Mutating a minibinder against a CASTOR ACT domain-containing protein

The target is a CASTOR ACT domain-containing protein: MDNIDLTDVIQSSRVIVRSGRYAYLKTQTETVSTRHFLIARDKDEITIVTEEENIPQTSFEKEVGWFNLIEVRVSQPFVAKGFISRITQAISERDLNVLVVSTFSKDYFLVREECIDTAITALRELGFPLSIEKSRKA

The starting binder is: GLKFIKEIKAETPGSLDEIKKAVLDSLKEANIAEINDPEKILEMLEAKFKDGEETILPVKEGKIKLNVIVYPDEDDGGYIVQIDIFRIEN

Here is the predicted structure of the unmutated complex.
Amino acid sequence: MDNIDLTDVIQSSRVIVRSGRYAYLKTQTETVSTRHFLIARDKDEITIVTEEENIPQTSFEKEVGWFNLIEVRVSQPFVAKGFISRITQAISERDLNVLVVSTFSKDYFLVREECIDTAITALRELGFPLSIEKSRKA
Amino acid sequence: GLKFIKEIKAETPGSLDEIKKAVLDSLKEANIAEINDPEKILEMLEAKFKDGEETILPVKEGKIKLNVIVYPDEDDGGYIVQIDIFRIEN
């Protein structure tokens, strides 16, 4: 595989800061809800990442919130060596924690909602084209 | 590295001519001396624009970097024109 210039990938990968606030839930109970952002089962637990409005009323062990969801529309998925590392390094250099979820065509990052402005600055200064989603109308 | 200066953002209806006008107006509002030929940016936009898709134009002139971003407005049938302006630092 040829070397991919991360500068070029960054410049062509739009970042969208999604509206809404997200929580991590720990549970042992399977769910069939289609409204959750992430449902991951491993040997020990089910992890659900979901917007505040979609938190189940019952049946989970722990809740950790609140986070904002950063969507990175990576222009070259699966092949951009160092892409996630470059993002997480820029955020961590500003003394922030970051959680990562990769899907088939996108990389997602969750940061504490009180840290979102600092994360936005970090990503903009890496060169990302970045937009902030409007809050949903009531 | 890049140092963020500001964002200019405009809503526009969905035709390419209206999008180009919004980009031009936003570039004029930014009043960036290093951008001598805004029509070149409009030509790049026209060449890359596809209806319903986002268009991203990175632009570098001297010590100024722009990200020109045109994307569908999720709330209606128009577009958002956004220009992020950076200074390139040693």

All structures and binding effects described here are model predictions, and none is an experimental finding.

The starting binder is the first working design, and the first variant adds K65R+I69R on its third strand. K65 only grazes target Q11 and G127, while I69 rests against target P129. Introduced into the working design, the pair produces a large predicted loss in binding. The variant cannot be placed reliably on the target, so its contacts are unknown. A charged arginine may suit the nonpolar proline ring poorly, but either mutation could be responsible, and neither is kept.

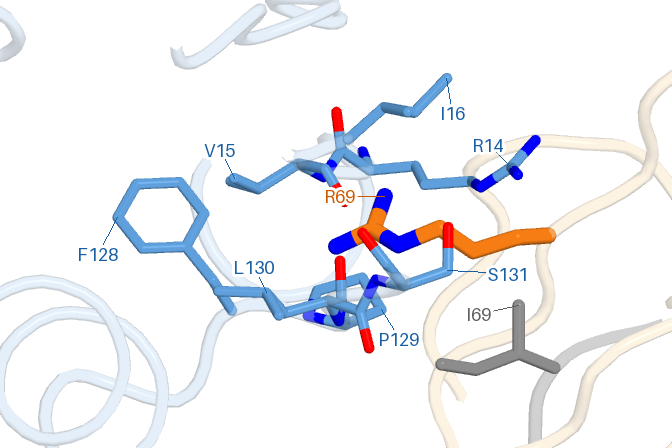
I69R laid onto the earlier pose, with the old side chain gray, the new one orange, and target residues including R14, P129 and L130 blue. Here and below, any dashes link polar atoms that lie close in one sampled model; the text counts only contacts that most of the models share.

Next comes I56V+Q82M. Binder I56, on the second strand, lies against target R14 and P129, and Q82, on the fourth, hydrogen bonds to the backbone of target L130. This variant is predicted to bind far more loosely and is dropped. No dependable pose emerges. Valine has less reach than isoleucine, and methionine lacks glutamine's hydrogen-bonding amide, so both are plausible causes.

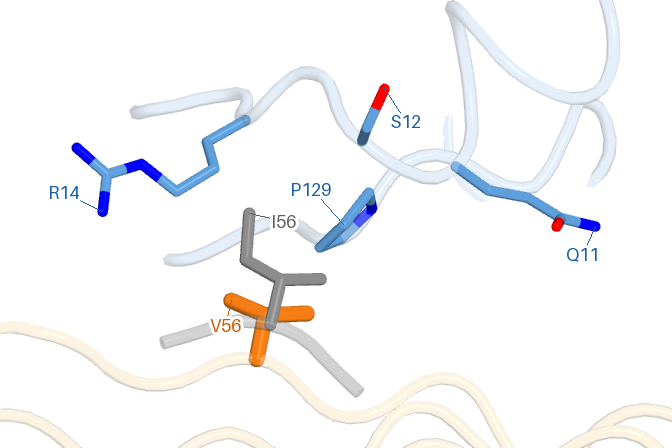
I56V beside target Q11, S12, R14 and P129.

K3R+D75E changes a first-strand lysine that brushes target E125 and a loop aspartate that forms a salt bridge with target K134. The predicted effect on binding is strongly unfavorable, and the working design stands. The model finds no convincing placement for the variant. Both mutations preserve charge, and the contacts do not explain the loss.

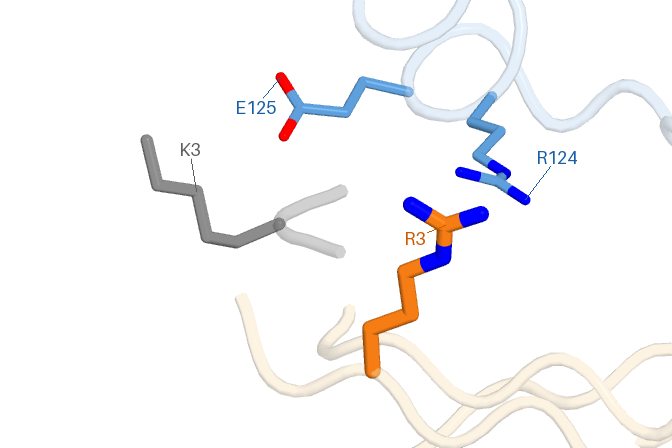
K3R laid onto the earlier pose, near target R124 and E125.

Binder D84, on the fourth strand, forms a salt bridge with target R124. If the binder acquires D84N, the complex is expected to be much less stable, so D84 stays. The asparagine only skims target P129 and L130. Elsewhere, binder I56 leaves target R14 and P129, and the salt bridge to R14 passes from binder E54 to D51. Because asparagine is close to aspartate in size, the missing charge probably accounts for this wider shift.

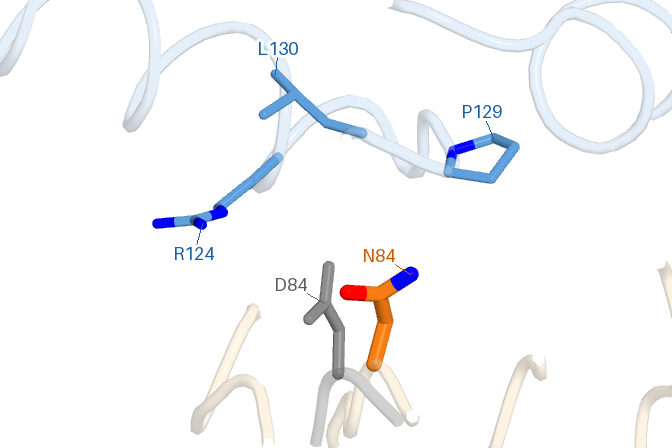
D84N with target R124, P129 and L130.

In Y71R+D75E, the third-strand tyrosine being replaced lies against target R14 and S131, and the loop aspartate pairs with target K134. Together the mutations produce a large loss in computed binding and are discarded. R71 still touches target S131 but brings its positive charge close to target R14, while E75 hardly reaches K134. Repulsion and a lost salt bridge could each contribute.

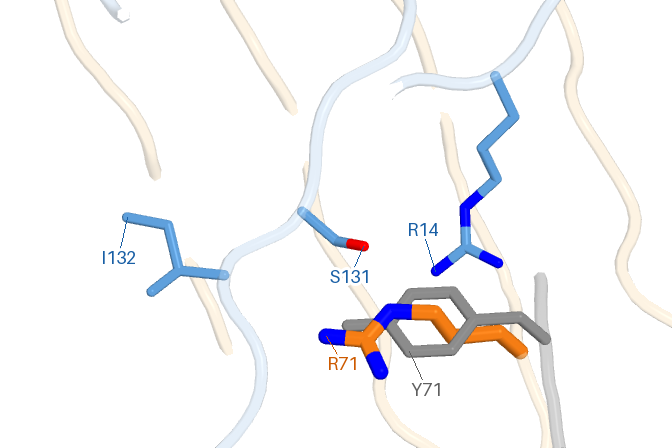
Y71R near target R14, S131 and I132.

L2Y replaces a first-strand leucine that leans on target E125. The variant is predicted to bind about as tightly as the working design, which keeps L2. The tyrosine spreads across target E125, L126 and G127 and hydrogen bonds to Q11. However, binder F4 loses its backbone hydrogen bond, and binder D73 and D84 lose their salt bridges. The gains and losses may cancel, which is why the whole interface needs checking after a local change.

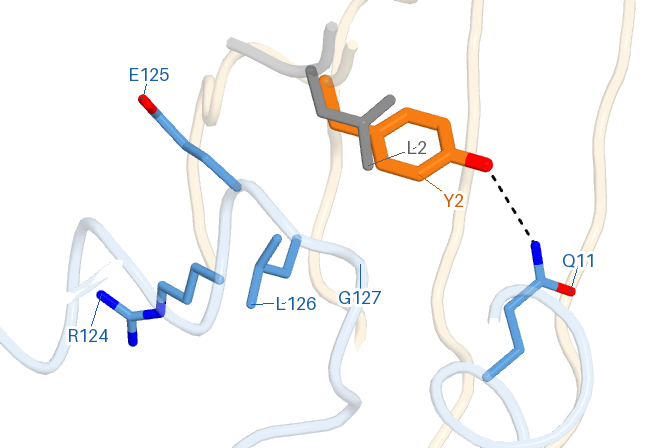
L2Y with target Q11, E125, L126 and G127.

P58Y+D75Q alters a second-strand proline touching target Q11 and the loop aspartate paired with target K134. The predicted effect is favorable, and this variant becomes the working design. Y58 keeps the contact with target Q11, which binder K65 now also touches and hydrogen bonds to. Q75 lies along target K134 and hydrogen bonds to its backbone. Tyrosine generally suits a strand better than proline, and glutamine may offer a useful backbone anchor, but their contributions cannot be separated. Binder D84 loses its salt bridge here, so its value probably goes beyond that pairing.

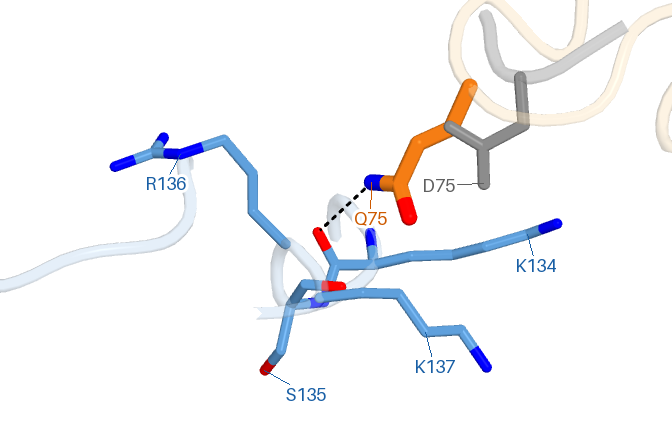
D75Q beside target K134, S135, R136 and K137.

Binder F4, on the first strand, rests on target R124 and makes a backbone hydrogen bond to E125. With F4Y, the complex is expected to be about as stable as before, and F4 is retained. Y4 still meets target R124, though the backbone bond is gone. The aromatic ring common to both residues likely does the useful work.

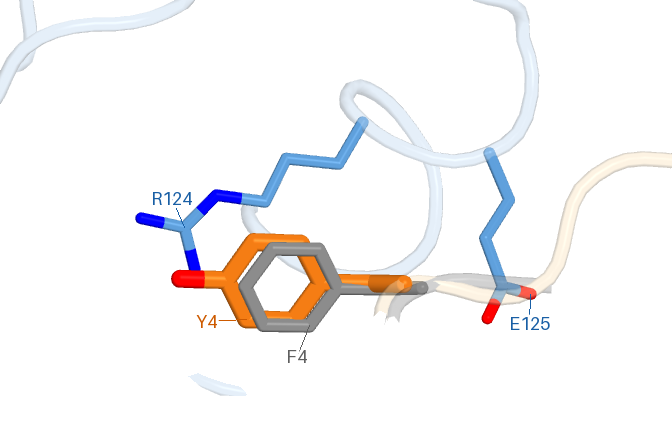
F4Y with target R124 and E125.

E54H changes a loop glutamate that lies against target R14 and forms salt bridges with both R14 and R73. In the working design it produces a large predicted loss in binding and is rejected. Histidine keeps the contact with R14 but neither bridge. Binder K65 also lets go of target Q11, and binder N67 loses its hydrogen bond to the G127 backbone, although D84 regains its salt bridge. A mostly neutral histidine probably cannot replace an acid beside these arginines.

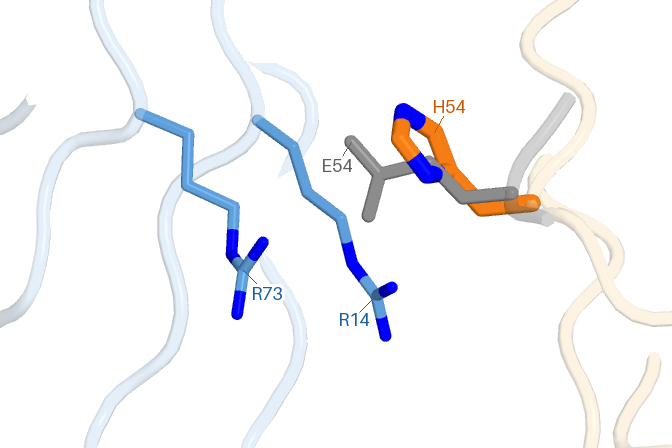
E54H beside target R14 and R73.

L2R returns to the first-strand leucine against target E125. This variant is predicted to bind more loosely and is set aside. R2 touches target E125 and G127 but forms no salt bridge, despite the nearby acid. Binder K65 again loses target Q11, and binder N67 its bond to G127. The arginine may unsettle this part of the interface without gaining a charge pair in return.

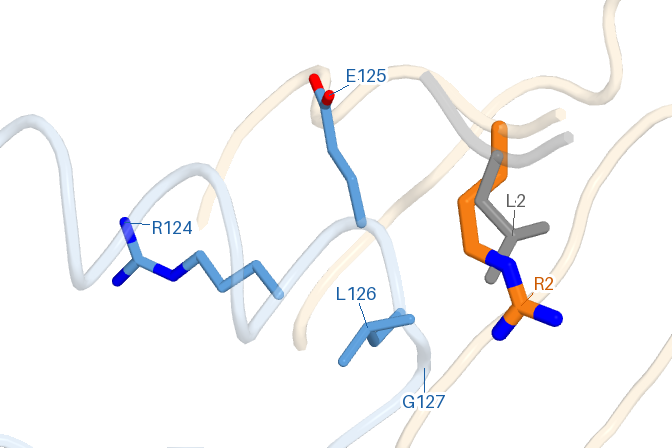
L2R near target R124, E125, L126 and G127.

I56L reshapes the second-strand side chain that contacts target R14 and P129. The computed effect on binding is favorable, and I56L joins P58Y+D75Q in the working design. Leucine keeps both contacts and also reaches target S12. The salt bridge from binder D84 to target R124 returns, while binder K65 loses its hydrogen bond to Q11. Leucine has the same volume as isoleucine but branches farther from the backbone, so a closer fit in shape is the likely reason.

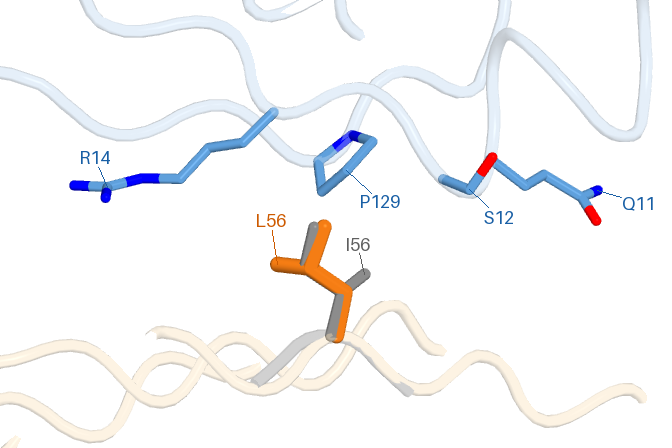
I56L with target Q11, S12, R14 and P129.

D84Y replaces the fourth-strand aspartate paired with target R124. Should the binder acquire it, the complex is expected to be far less stable, so it is not adopted. There is no reliable pose to inspect. The bulky ring may be hard to accommodate, but the feature shared with D84N is the loss of negative charge, which is the simpler explanation.

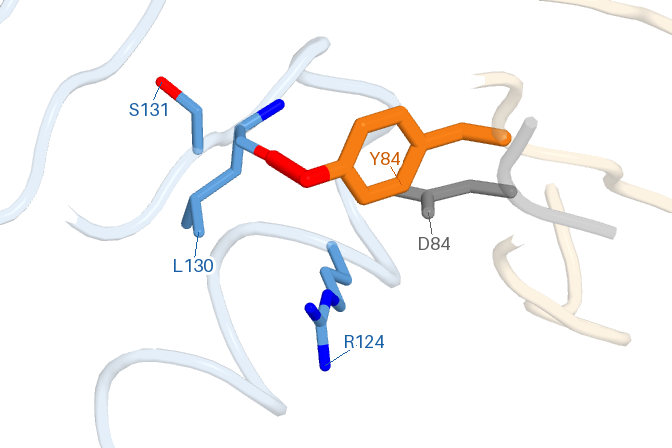
D84Y near target R124, L130 and S131.

K9T+E54D changes a first-strand lysine that grazes target I132 and the loop glutamate bridging target R14 and R73. The pair produces essentially no net change in predicted binding and is not carried forward. T9 makes no lasting contact, while D54 preserves both bridges. Binder E74 gains salt bridges to target R18 and R73, as binder K65 and D84 lose their partners. Set beside E54H, this suggests that charge matters more than length at position 54.

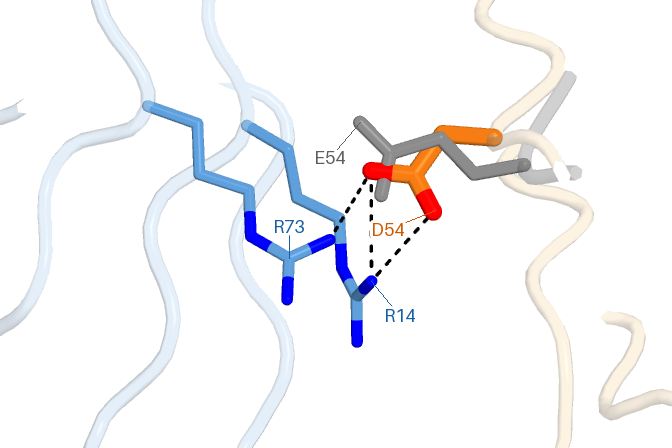
E54D beside target R14 and R73.

K65T shortens the third-strand lysine resting on target Q11. The variant is predicted to bind much like the working design, which remains unchanged. T65 has no persistent contact with the target, and binder N67 settles against target P129. The lysine's contact thus seems dispensable, hinting that it was not the main loss in E54H or L2R.

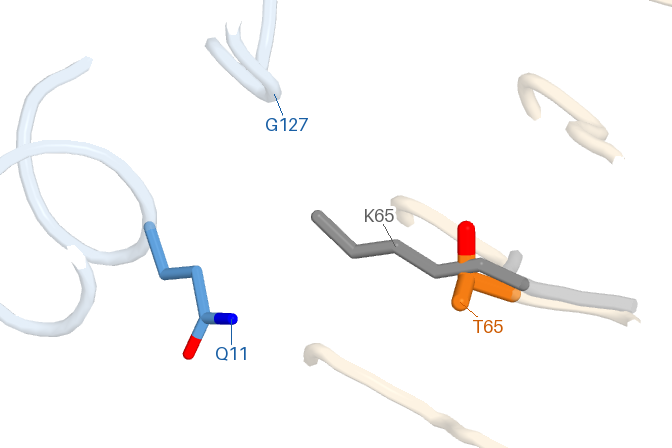
K65T with target Q11 and G127.

I69F+Q82A alters the third-strand isoleucine, now against target P129 and L130, and the fourth-strand glutamine bonded to the L130 backbone. The predicted effect is strongly unfavorable, and both mutations are dropped. F69 touches only L130, and A82 makes no steady contact. Binder L56 loses target S12 and R14, and binder E54 loses R73, although binder F4 and I80 pick up contacts. The larger ring may displace the sheet while alanine removes an anchor, but this variant cannot distinguish the two.

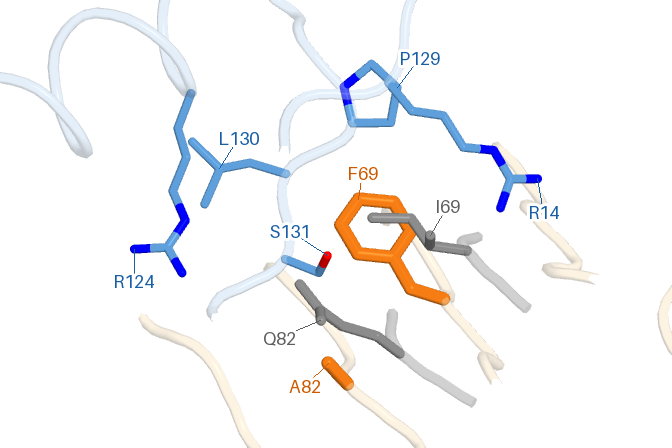
I69F+Q82A with target R14, R124, P129, L130 and S131.

K3L+Q82A combines the same change at the glutamine bonded to target L130 with one at the first-strand lysine that brushes target E125. With these mutations, the complex is expected to be much less stable, and neither is kept. Neither new side chain holds a contact with the target. Binder N67 gains target P129 and binder K65 loses Q11, much as in the neutral K65T. Since K3 touched so little, the missing hydrogen bond is the likelier cause, though Q82A is never tested alone.

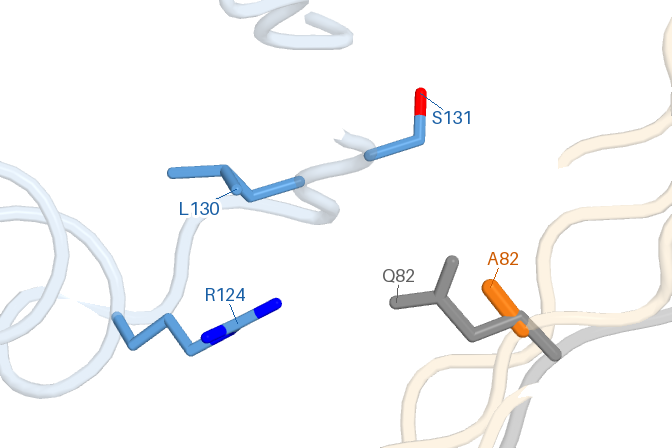
Q82A near target R124, L130 and S131.

The best design overall carries I56L+P58Y+D75Q. Its interface is confidently modelled, and it is predicted to bind better than the starting binder.

Its sequence is: GLKFIKEIKAETPGSLDEIKKAVLDSLKEANIAEINDPEKILEMLEAKFKDGEETLLYVKEGKIKLNVIVYPDEQDGGYIVQIDIFRIEN

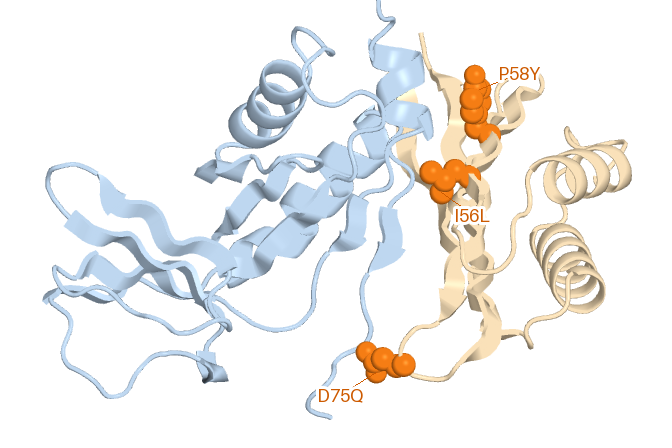
The final complex, with the target pale blue, the binder pale orange, and the side chains from I56L+P58Y+D75Q as orange spheres.

The predictions favor a binder that meets this target's arginines with acids: glutamate or aspartate at binder position 54 for target R14 and R73, and aspartate at 84 near target R124. Around target P129 they favor aliphatic side chains, with leucine preferred to isoleucine at binder position 56 and isoleucine retained at 69. Binder N67 and Q82 supply amides that hydrogen bond to the target backbone at G127, F128 and L130. The evidence for I69 and Q82 comes only from paired mutations, and N67 is never varied.

Tyrosine at binder position 58, against target Q11, and glutamine at 75, against target K134, are favored as a pair. The best design also keeps aromatic rings at 4 and 71, against target R124 and R14 respectively. There is room for tyrosine at binder position 2 or 4 and for threonine at 65. The predictions argue against removing the charge at 54 or 84 and against arginine at 2. With less certainty, they also disfavor arginine at 69 or 71, phenylalanine at 69, valine at 56, glutamate at 75, and loss of the amide at 82.